# Mutating a minibinder against a tetracyclin repressor-like protein

The target is the Tetracyclin repressor-like 40 C-terminal domain-containing protein from Burkholderiaceae.

Target sequence: MAGESSDEVLAVIDPLVRAIDDPAQRVVVGSRLYMAMAARYPLWGAFITRVGTKRGSRGRLLDEYLTRDLQMALEAGRFDVVDVVVARDIALGSIMYGIETLLSGDAPADYAEQSMCALMRAFGIGAKEARKLAYARIADPPAPRGAIFERVDALGGEDGCLHDDVTR

Starting binder sequence: SDDDDDEEELEEILEEIEVFDILVEVLEEHYRKTRNPEIHRFQYNFRRRFDHFARNARRYGPRAFRVLRRFQREHERFVRRHQ

Structure prediction before any mutation:
């Protein structure tokens, strides 16, 4: 249970990723969502960065889904990285250190987008397209299952737009 | 098959104990400055009992996994209560 929280996060992220045809876009969206979930659930973010690469098994499903999309992108000619294992490790490193940066409170508002733009450039995508992929709008996933994802109260305040959520 | 299987099971249990200890530490840090004495009493007593179990996990044999699950459920109830 405690060691499978990453799989619970991926369970709510992956359906959104699979709806995307372009595997390069999948890599960006999946990575941004993973980082966003760690920022939204900072106790989980603190936990997963400490466990991240420890014992492999905690990142195994993340590795598996990331490898899937990287392989698809390589087969489609989208990336010009020679080795999928190297590409995976660069992406994983960016994700895990990105979570630490987001949790520090010093990150720019578009840190995750800037990080993914740099990642796409590193994989051989030109500047204009890399920015387009990195800044695409992302749907909000539902809350993952697990006690660490249960927040006490909705802390977003009460000065809100009472009807925006209700009107769809 | 016997010695290798037993060593693999022991290594797996010890890894799960280590990962769970990380979660316990994260929550201890989260509540470090709370003024709620119920939280402090729970964490002090839980840490002592869990550390004792963890140090002696090899002696529990196959039961170590069941004991770890009890610690995990107790900790989860604590987290849900004080979130």
């Amino acid at each position: 249970m405690a060691g499978e929280s990453s799989d619970e996060v991926l369970a709510v992220i992956d359906p959104l990723v699979r709806a995307i045809d372009d595997p390069a876009q999948r890599v960006v969206v999946g990575s941004r969502l993973y980082m966003a979930m760690a920022a939204r659930y900072p106790l989980w973010g603190a936990f997963i960065t400490r466990v991240g690469t420890k014992r492999g098994s905690r990142g195994r499903l993340l590795d598996e889904y990331l490898t899937r999309d990287l392989q698809m992108a390589l087969e489609a000619g989208r990336f010009d990285v020679v080795d999928v294992v190297v590409a995976r490790d660069i992406a994983l490193g960016s994700i895990m250190y990105g979570i630490e940066t987001l949790l520090s409170g010093d990150a720019p508002a578009d840190y995750a987008e800037q990080s993914m733009c740099a990642l796409m450039r590193a994989f051989g995508i030109g500047a204009k397209e890399a920015r387009k992929l990195a800044y695409a709008r992302i749907a909000d996933p539902p809350a993952p299952r697990g006690a660490i994802f249960e927040r006490v109260d909705a802390l977003g305040g009460e000065d809100g737009c009472l009807h925006d959520d209700v009107t769809r | 098959s016997d010695d290798d299987d037993d060593e693999e099971e022991l290594e797996e249990i010890l890894e799960e104990i280590e990962v769970f200890d990380i979660l316990v530490e994260v929550l201890e840090e989260h509540y470090r400055k709370t003024r709620n004495p119920e939280i402090h009493r729970f964490q002090y007593n839980f840490r002592r009992r869990f550390d004792h179990f963890a140090r002696n996990a090899r002696r529990y044999g196959p039961r170590a996994f069941r004991v770890l699950r009890r610690f995990q459920r107790e900790h989860e109830r604590f987290v849900r209560r004080h979130q």

All structures and binding effects here are computed by a model, not measured.

## p.Glu15Tyr+p.Glu16Leu+p.Arg80Glu

Q: In which direction does p.Glu15Tyr+p.Glu16Leu+p.Arg80Glu shift affinity for the target?

A: Downward; predicted affinity drops sharply. In the starting binder, Glu15 grazes target Arg55, Glu16 has no lasting contact, and Arg80 rests on target Ala147 and forms a salt bridge with Glu150. Reversing that charge may cause repulsion, but the mutant cannot be placed reliably, so the cause is uncertain. The starting binder remains the working design.

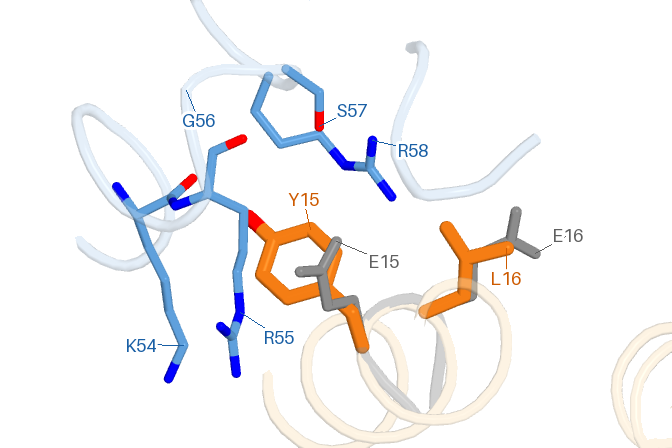
Mutations p.Glu15Tyr+p.Glu16Leu are overlaid on the starting pose, with old side chains gray, new ones orange and target residues Lys54 to Arg58 blue. These views use one predicted model apiece and draw its polar contacts as dashes; the text goes by what most predictions agree on, which may be fewer bonds.

## p.Leu27Val+p.Gln72Arg+p.Val79Leu

Q: Is p.Leu27Val+p.Gln72Arg+p.Val79Leu enhancing, neutral or detrimental to affinity?

A: Enhancing, the model predicts. Glancing contacts become real packing: Val27 in helix 1 meets target Leu43, while Arg72 and Leu79 in helix 3 meet target Met1 and Ala147, respectively. The binder also shifts, bringing its Phe20 against target Met1. Closer packing probably explains the gain, and all three mutations enter the working design.

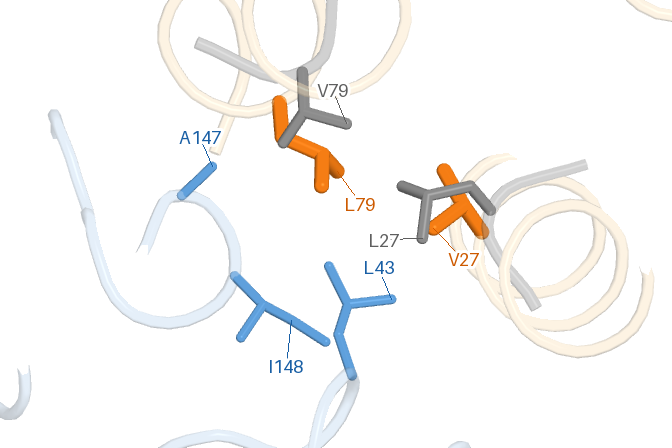
Mutations p.Leu27Val+p.Val79Leu appear with target Leu43, Ala147 and Ile148.

## p.Val19Ile+p.Lys33His+p.Glu76Asp

Q: If we make p.Val19Ile+p.Lys33His+p.Glu76Asp, do we lose affinity?

A: No, we are predicted to gain it. Ile19, one carbon larger than valine, keeps target Phe47 and also reaches Met1, whose backbone now hydrogen-bonds to binder Glu16. Asp76 stays on target Ala147, and binder position 33 stays unengaged. The added contacts with Met1 plausibly help, though no mutation is tested alone. All three are carried forward.

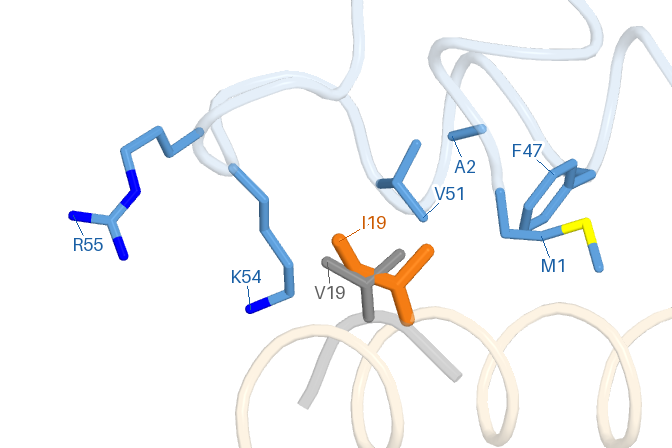
Mutation p.Val19Ile appears with target Met1, Phe47 and Val51.

## p.Val26Tyr+p.Thr34Val+p.Arg81Lys

Q: Does p.Val26Tyr+p.Thr34Val+p.Arg81Lys improve complementarity at the interface?

A: No, predicted binding worsens greatly. In the working design, Val26 nestles against target Ala46 and Arg50, whereas Thr34 is unengaged and Arg81 only brushes target Val152. Tyrosine may be too bulky for valine's space, although the model finds no dependable arrangement to confirm this. The mutant is dropped.

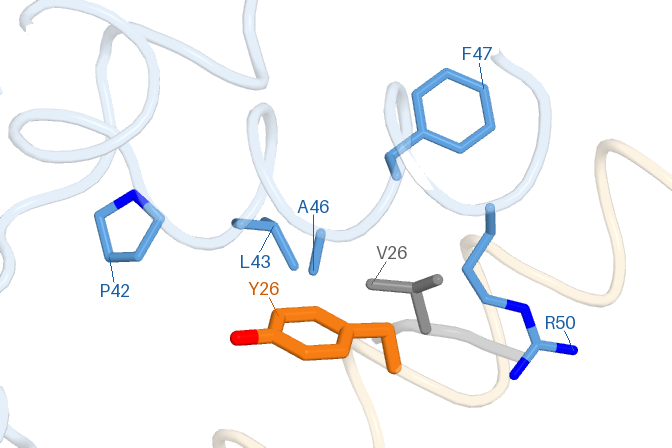
Mutation p.Val26Tyr appears with target Leu43, Ala46, Phe47 and Arg50.

## p.His33Asn+p.Thr34Ser+p.Arg72Ile

Q: True or false: p.His33Asn+p.Thr34Ser+p.Arg72Ile makes a weaker binder.

A: False; predicted binding barely shifts. Binder loop positions 33 and 34 remain off the target. Ile72 keeps the packing against target Met1 but loses arginine's salt bridge to Glu4, while binder Gln83 picks up target Leu43. That bridge therefore seems dispensable. The working design is unchanged.

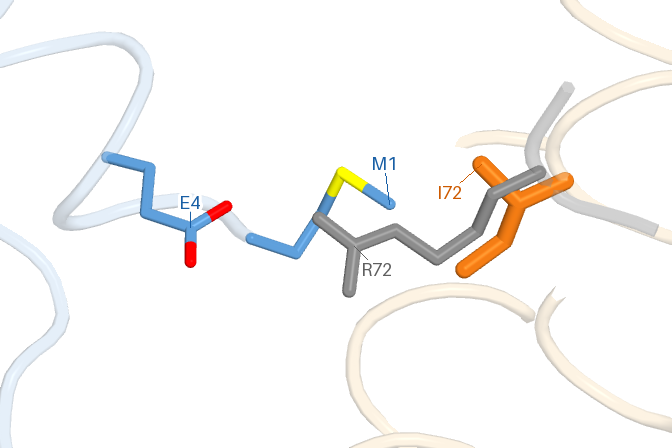
Mutation p.Arg72Ile appears with target Met1 and Glu4.

## p.Ile22Val+p.His33Phe+p.Leu79Phe

Q: Which way does p.Ile22Val+p.His33Phe+p.Leu79Phe move affinity?

A: Downward; affinity is expected to drop. The shorter Val22 keeps target Phe47, Arg50 and Val51 but misses Lys54. Binder position 79 trades target Ala147 for Arg151, and Phe33 finds no partner. The binder shifts, gaining hydrogen bonds to target Arg151 and Asp153 but losing those from its Gln83 to the backbone of target Ala147 and Ile148. The exchange appears unfavorable and is not kept.

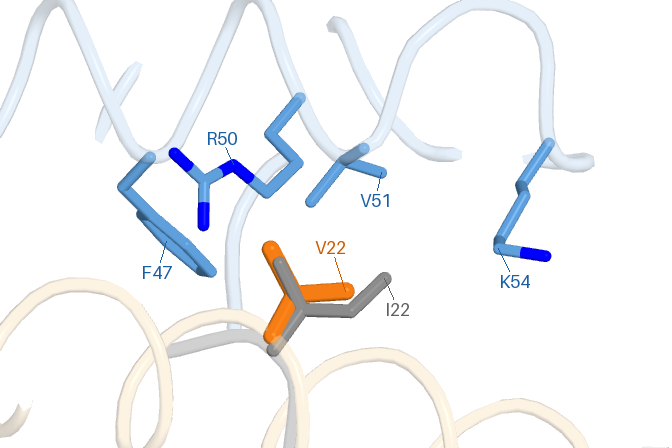
Mutation p.Ile22Val appears with target Phe47, Arg50, Val51 and Lys54.

## p.Phe20Tyr+p.Asn36Lys+p.Gln83Asn

Q: How would you classify p.Phe20Tyr+p.Asn36Lys+p.Gln83Asn: enhancing, neutral or detrimental?

A: Detrimental, by prediction. Tyr20 still lies against target Met1, and Lys36 gains a salt bridge to target Glu158. The shorter Asn83 adds a backbone hydrogen bond with target Val152 but gives up the bond to Ala147 and the packing against Ile148. Binder Glu16, Ile22 and Arg80 also lose interactions with target Met1, Lys54 and Glu150, respectively. These losses apparently outweigh the gains, and the working design stays.

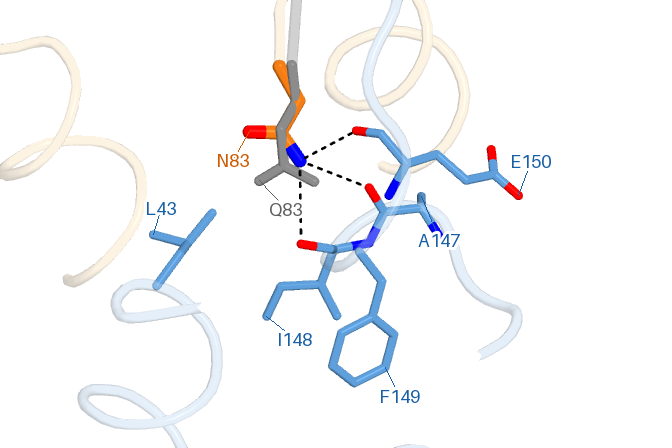
Mutation p.Gln83Asn appears with target Ala147 to Glu150, the old binder overlaid on the new pose.

## p.Glu18Lys+p.Val27Asp+p.His30Tyr

Q: Does making p.Glu18Lys+p.Val27Asp+p.His30Tyr cost us affinity?

A: Yes, predicted affinity falls steeply. Lys18 loses glutamate's salt bridge to target Lys54, and Asp27 only skims target Leu43, where valine sits snugly. The binder moves, and Tyr30 spreads from target Leu43 onto Pro42 and Leu155 as well. That extra packing probably cannot offset a reversed charge and a carboxylate beside a hydrophobic residue. Nothing is carried forward.

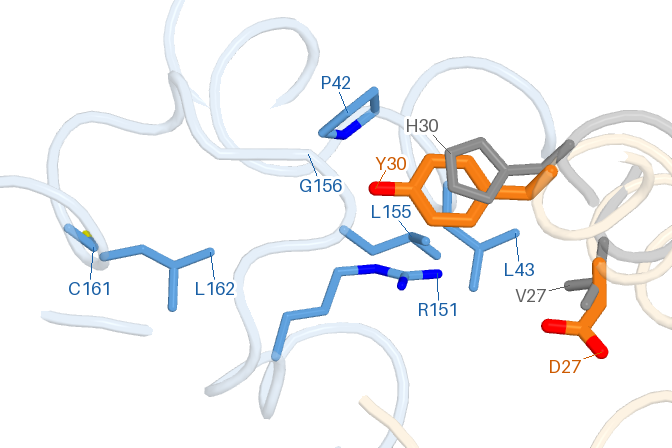
Mutations p.Val27Asp+p.His30Tyr appear with target Pro42, Leu43, Arg151 and Leu155.

## p.Glu16Arg+p.Val27Phe+p.Arg32Glu

Q: Does p.Glu16Arg+p.Val27Phe+p.Arg32Glu improve the fit to the target?

A: No, modelled binding worsens. Arg16 loses glutamate's hydrogen bond to the backbone of target Met1. Phe27 keeps target Leu43 and adds Ile148, while binder position 32 remains unengaged. These mixed contacts do not clearly explain the decline. The mutant is set aside.

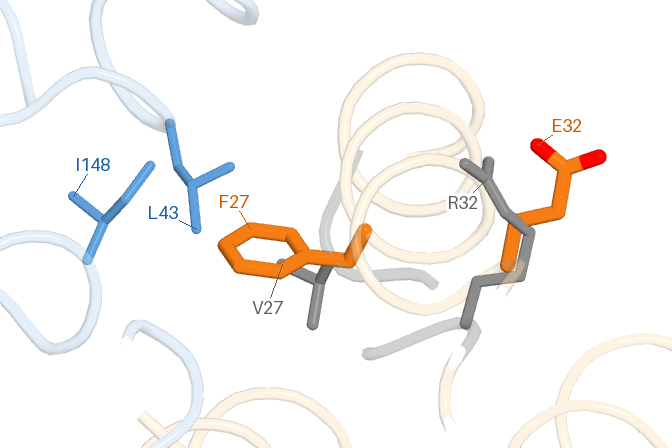
Mutations p.Val27Phe+p.Arg32Glu appear with target Leu43 and Ile148.

## p.Glu16Leu+p.Leu23Glu+p.Arg72Pro

Q: True or false: p.Glu16Leu+p.Leu23Glu+p.Arg72Pro weakens binding.

A: True; predicted binding becomes much weaker. Leu16 forfeits the hydrogen bond to target Met1. As the binder shifts, its position 23 exchanges target Met1 for Ala2 and sets a charge against the nonpolar Phe47. Pro72 keeps target Met1 but loses the Glu4 salt bridge and may distort helix 3. Any of these could contribute, and none is kept.

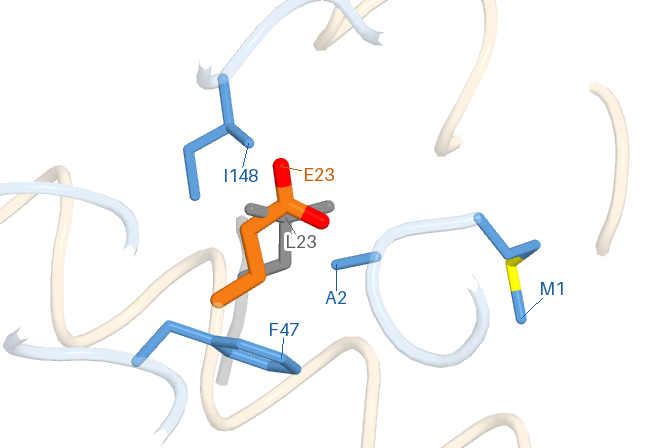
Mutation p.Leu23Glu appears with target Met1, Ala2, Phe47 and Ile148.

## p.Ile22Phe+p.Leu23Val+p.Gln83Ile

Q: In which direction does p.Ile22Phe+p.Leu23Val+p.Gln83Ile shift affinity?

A: Downward; computed affinity drops a long way, and no trustworthy placement emerges. In the working design, Ile22 and Leu23 both cover target Phe47, so enlarging one and shrinking the other may spoil the fit. Ile83 also lacks the amide with which glutamine bonds to the target's backbone. The working design stands.

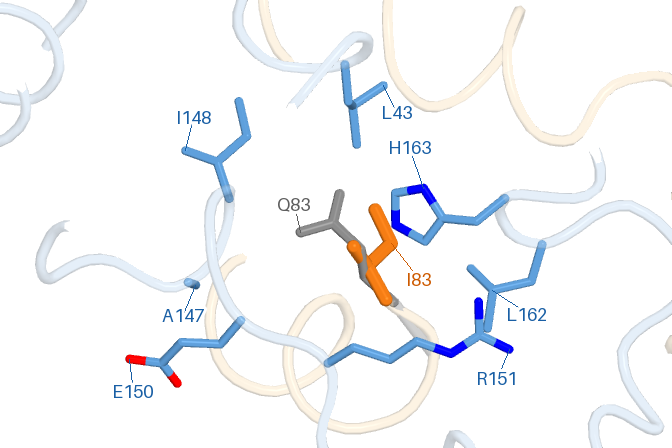
Mutation p.Gln83Ile is overlaid on the working design's pose beside target Ala147, Ile148 and Glu150.

## p.Leu23Phe+p.Arg81Tyr+p.Gln83Met

Q: Is the effect of p.Leu23Phe+p.Arg81Tyr+p.Gln83Met enhancing, neutral or detrimental?

A: Detrimental to predicted affinity. Phe23 keeps target Phe47 but swaps Met1 for Ile148, and Tyr81, like arginine, hardly reaches target Val152. Met83 leans on target Leu43 in place of glutamine's hydrogen bonds, a plausible source of the loss. Binder Glu16 and Leu79 also lose their holds on target Met1 and Ala147. The mutant is dropped.

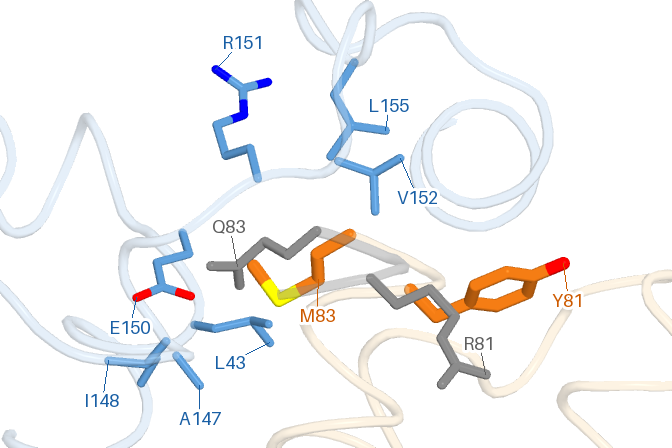
Mutations p.Arg81Tyr+p.Gln83Met appear with target Leu43, Ala147, Ile148, Glu150 and Val152.

## p.Ile22Trp+p.Thr34Met+p.Arg80Asn

Q: If we make p.Ile22Trp+p.Thr34Met+p.Arg80Asn, do we lose affinity?

A: Yes, a large fall is predicted. Trp22 retains target Arg50, Val51 and Lys54 but loses Phe47. Asn80, short and neutral, only grazes target Ala147, Glu150 and Val152, with no salt bridge. Binder position 34 stays unengaged, and Glu16 loses its bond to target Met1. Weakening both helices' contacts likely explains the result. The working design stays.

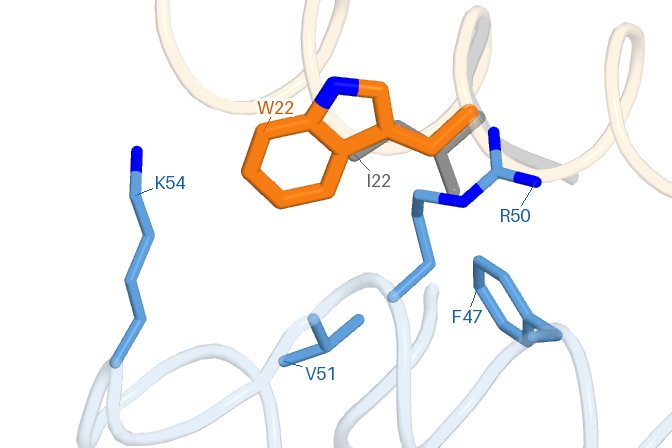
Mutation p.Ile22Trp appears with target Phe47, Arg50, Val51 and Lys54.

## p.Leu23Trp+p.His30Ser+p.Asp76Met

Q: Does p.Leu23Trp+p.His30Ser+p.Asp76Met improve complementarity with the target?

A: No, predicted binding is about the same. Trp23 keeps target Met1 and Phe47 and adds Leu43 and Ile148. Ser30 largely lets go of target Leu43, while Met76 stays on target Ala147. The binder shifts, and its Leu79 and Arg80 lose packing. Gains and losses may cancel, and the mutations are not adopted.

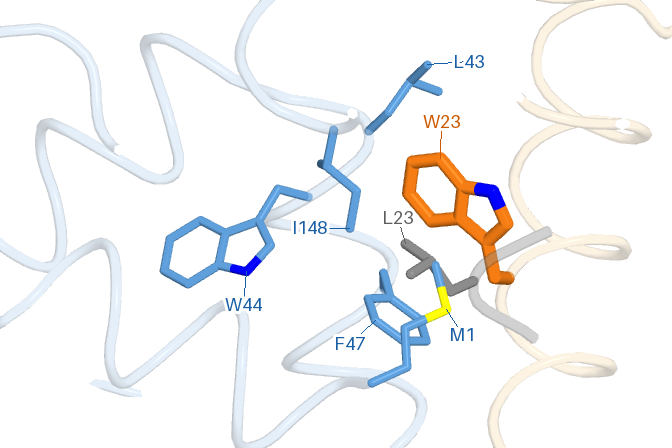
Mutation p.Leu23Trp appears with target Met1, Leu43, Phe47 and Ile148.

## p.Tyr31Ile+p.Asp76Ser+p.Arg80Glu

Q: True or false: p.Tyr31Ile+p.Asp76Ser+p.Arg80Glu makes a weaker binder.

A: True, it is predicted to be weaker. Ile31 newly reaches target Leu155, but Ser76 slips away from target Ala147. Glu80 keeps Ala147 while losing the salt bridge to target Glu150, which it may now repel. In the shifted binder, Glu16 and Gln83 also lose hydrogen bonds to the target's backbone. The working design is retained.

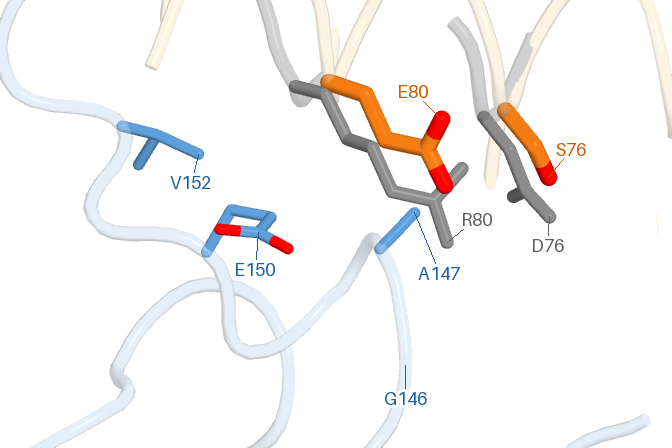
Mutations p.Asp76Ser+p.Arg80Glu appear with target Ala147, Glu150 and Val152.

## p.Glu15Asp+p.Arg72Lys+p.His82Phe

Q: Which way does p.Glu15Asp+p.Arg72Lys+p.His82Phe move affinity?

A: Neither way; predicted affinity is essentially unchanged. Asp15 turns a faint contact with target Arg55 into a salt bridge, while Lys72 keeps target Met1 but loses the bridge to Glu4. Binder Glu16 loses its hydrogen bond, and position 82 remains unengaged. The polar changes may balance out, and the working design stays.

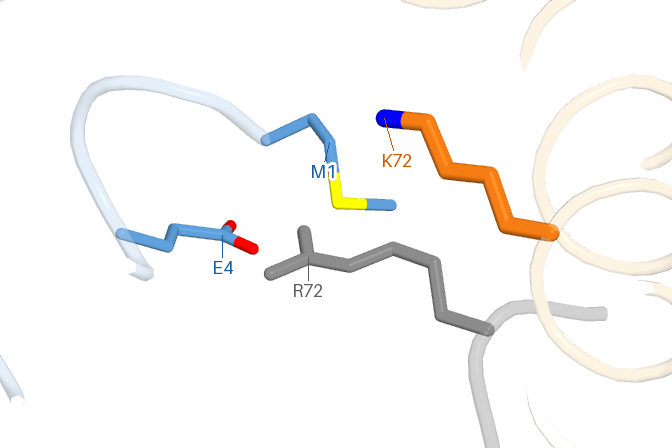
Mutation p.Arg72Lys appears with target Met1 and Glu4.

## The resulting design and what the target wants

The best design carries p.Val19Ile+p.Leu27Val+p.Lys33His+p.Gln72Arg+p.Glu76Asp+p.Val79Leu. It is predicted to bind far better than the starting binder, with a confidently modelled interface.

Final sequence: SDDDDDEEELEEILEEIEIFDILVEVVEEHYRHTRNPEIHRFQYNFRRRFDHFARNARRYGPRAFRVLRRFRREHDRFLRRHQ

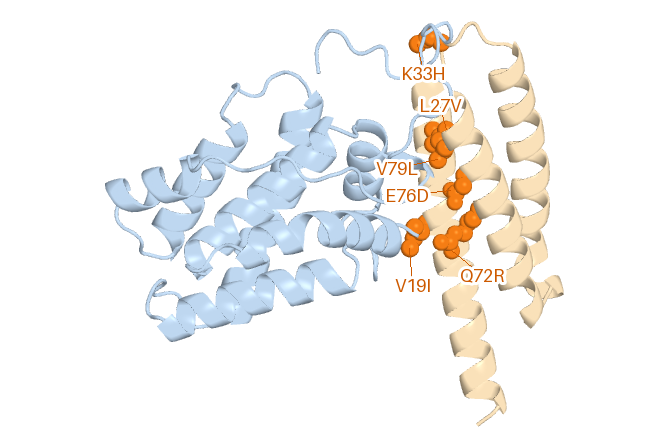
The final complex shows the target in pale blue, the binder in pale orange and the mutated side chains as orange spheres.

The predictions favor a hydrophobic face on binder helix 1, where Ile19, Phe20, Ile22, Leu23, Val26 and Val27 cover the target patch around Met1, Leu43, Ala46, Phe47 and Val51. At its edges, binder Glu18 and Glu29 pair with target Lys54 and Arg50. A second anchor places binder Asp76 and Leu79 on target Ala147, a positive Arg80 opposite target Glu150, and the Gln83 amide against the backbone of target Ala147, Ile148 and Glu150.

Binder position 72 accepts arginine, lysine or isoleucine against target Met1, position 23 can accommodate tryptophan, and positions 33 and 34 make no lasting contact. Because mutations come in groups, the warnings are inferences. In the binder, the predictions disfavor aromatic rings at 22 or 26, acidic residues at 23 or 27, a positive charge at 18, and replacing Arg80 or Gln83.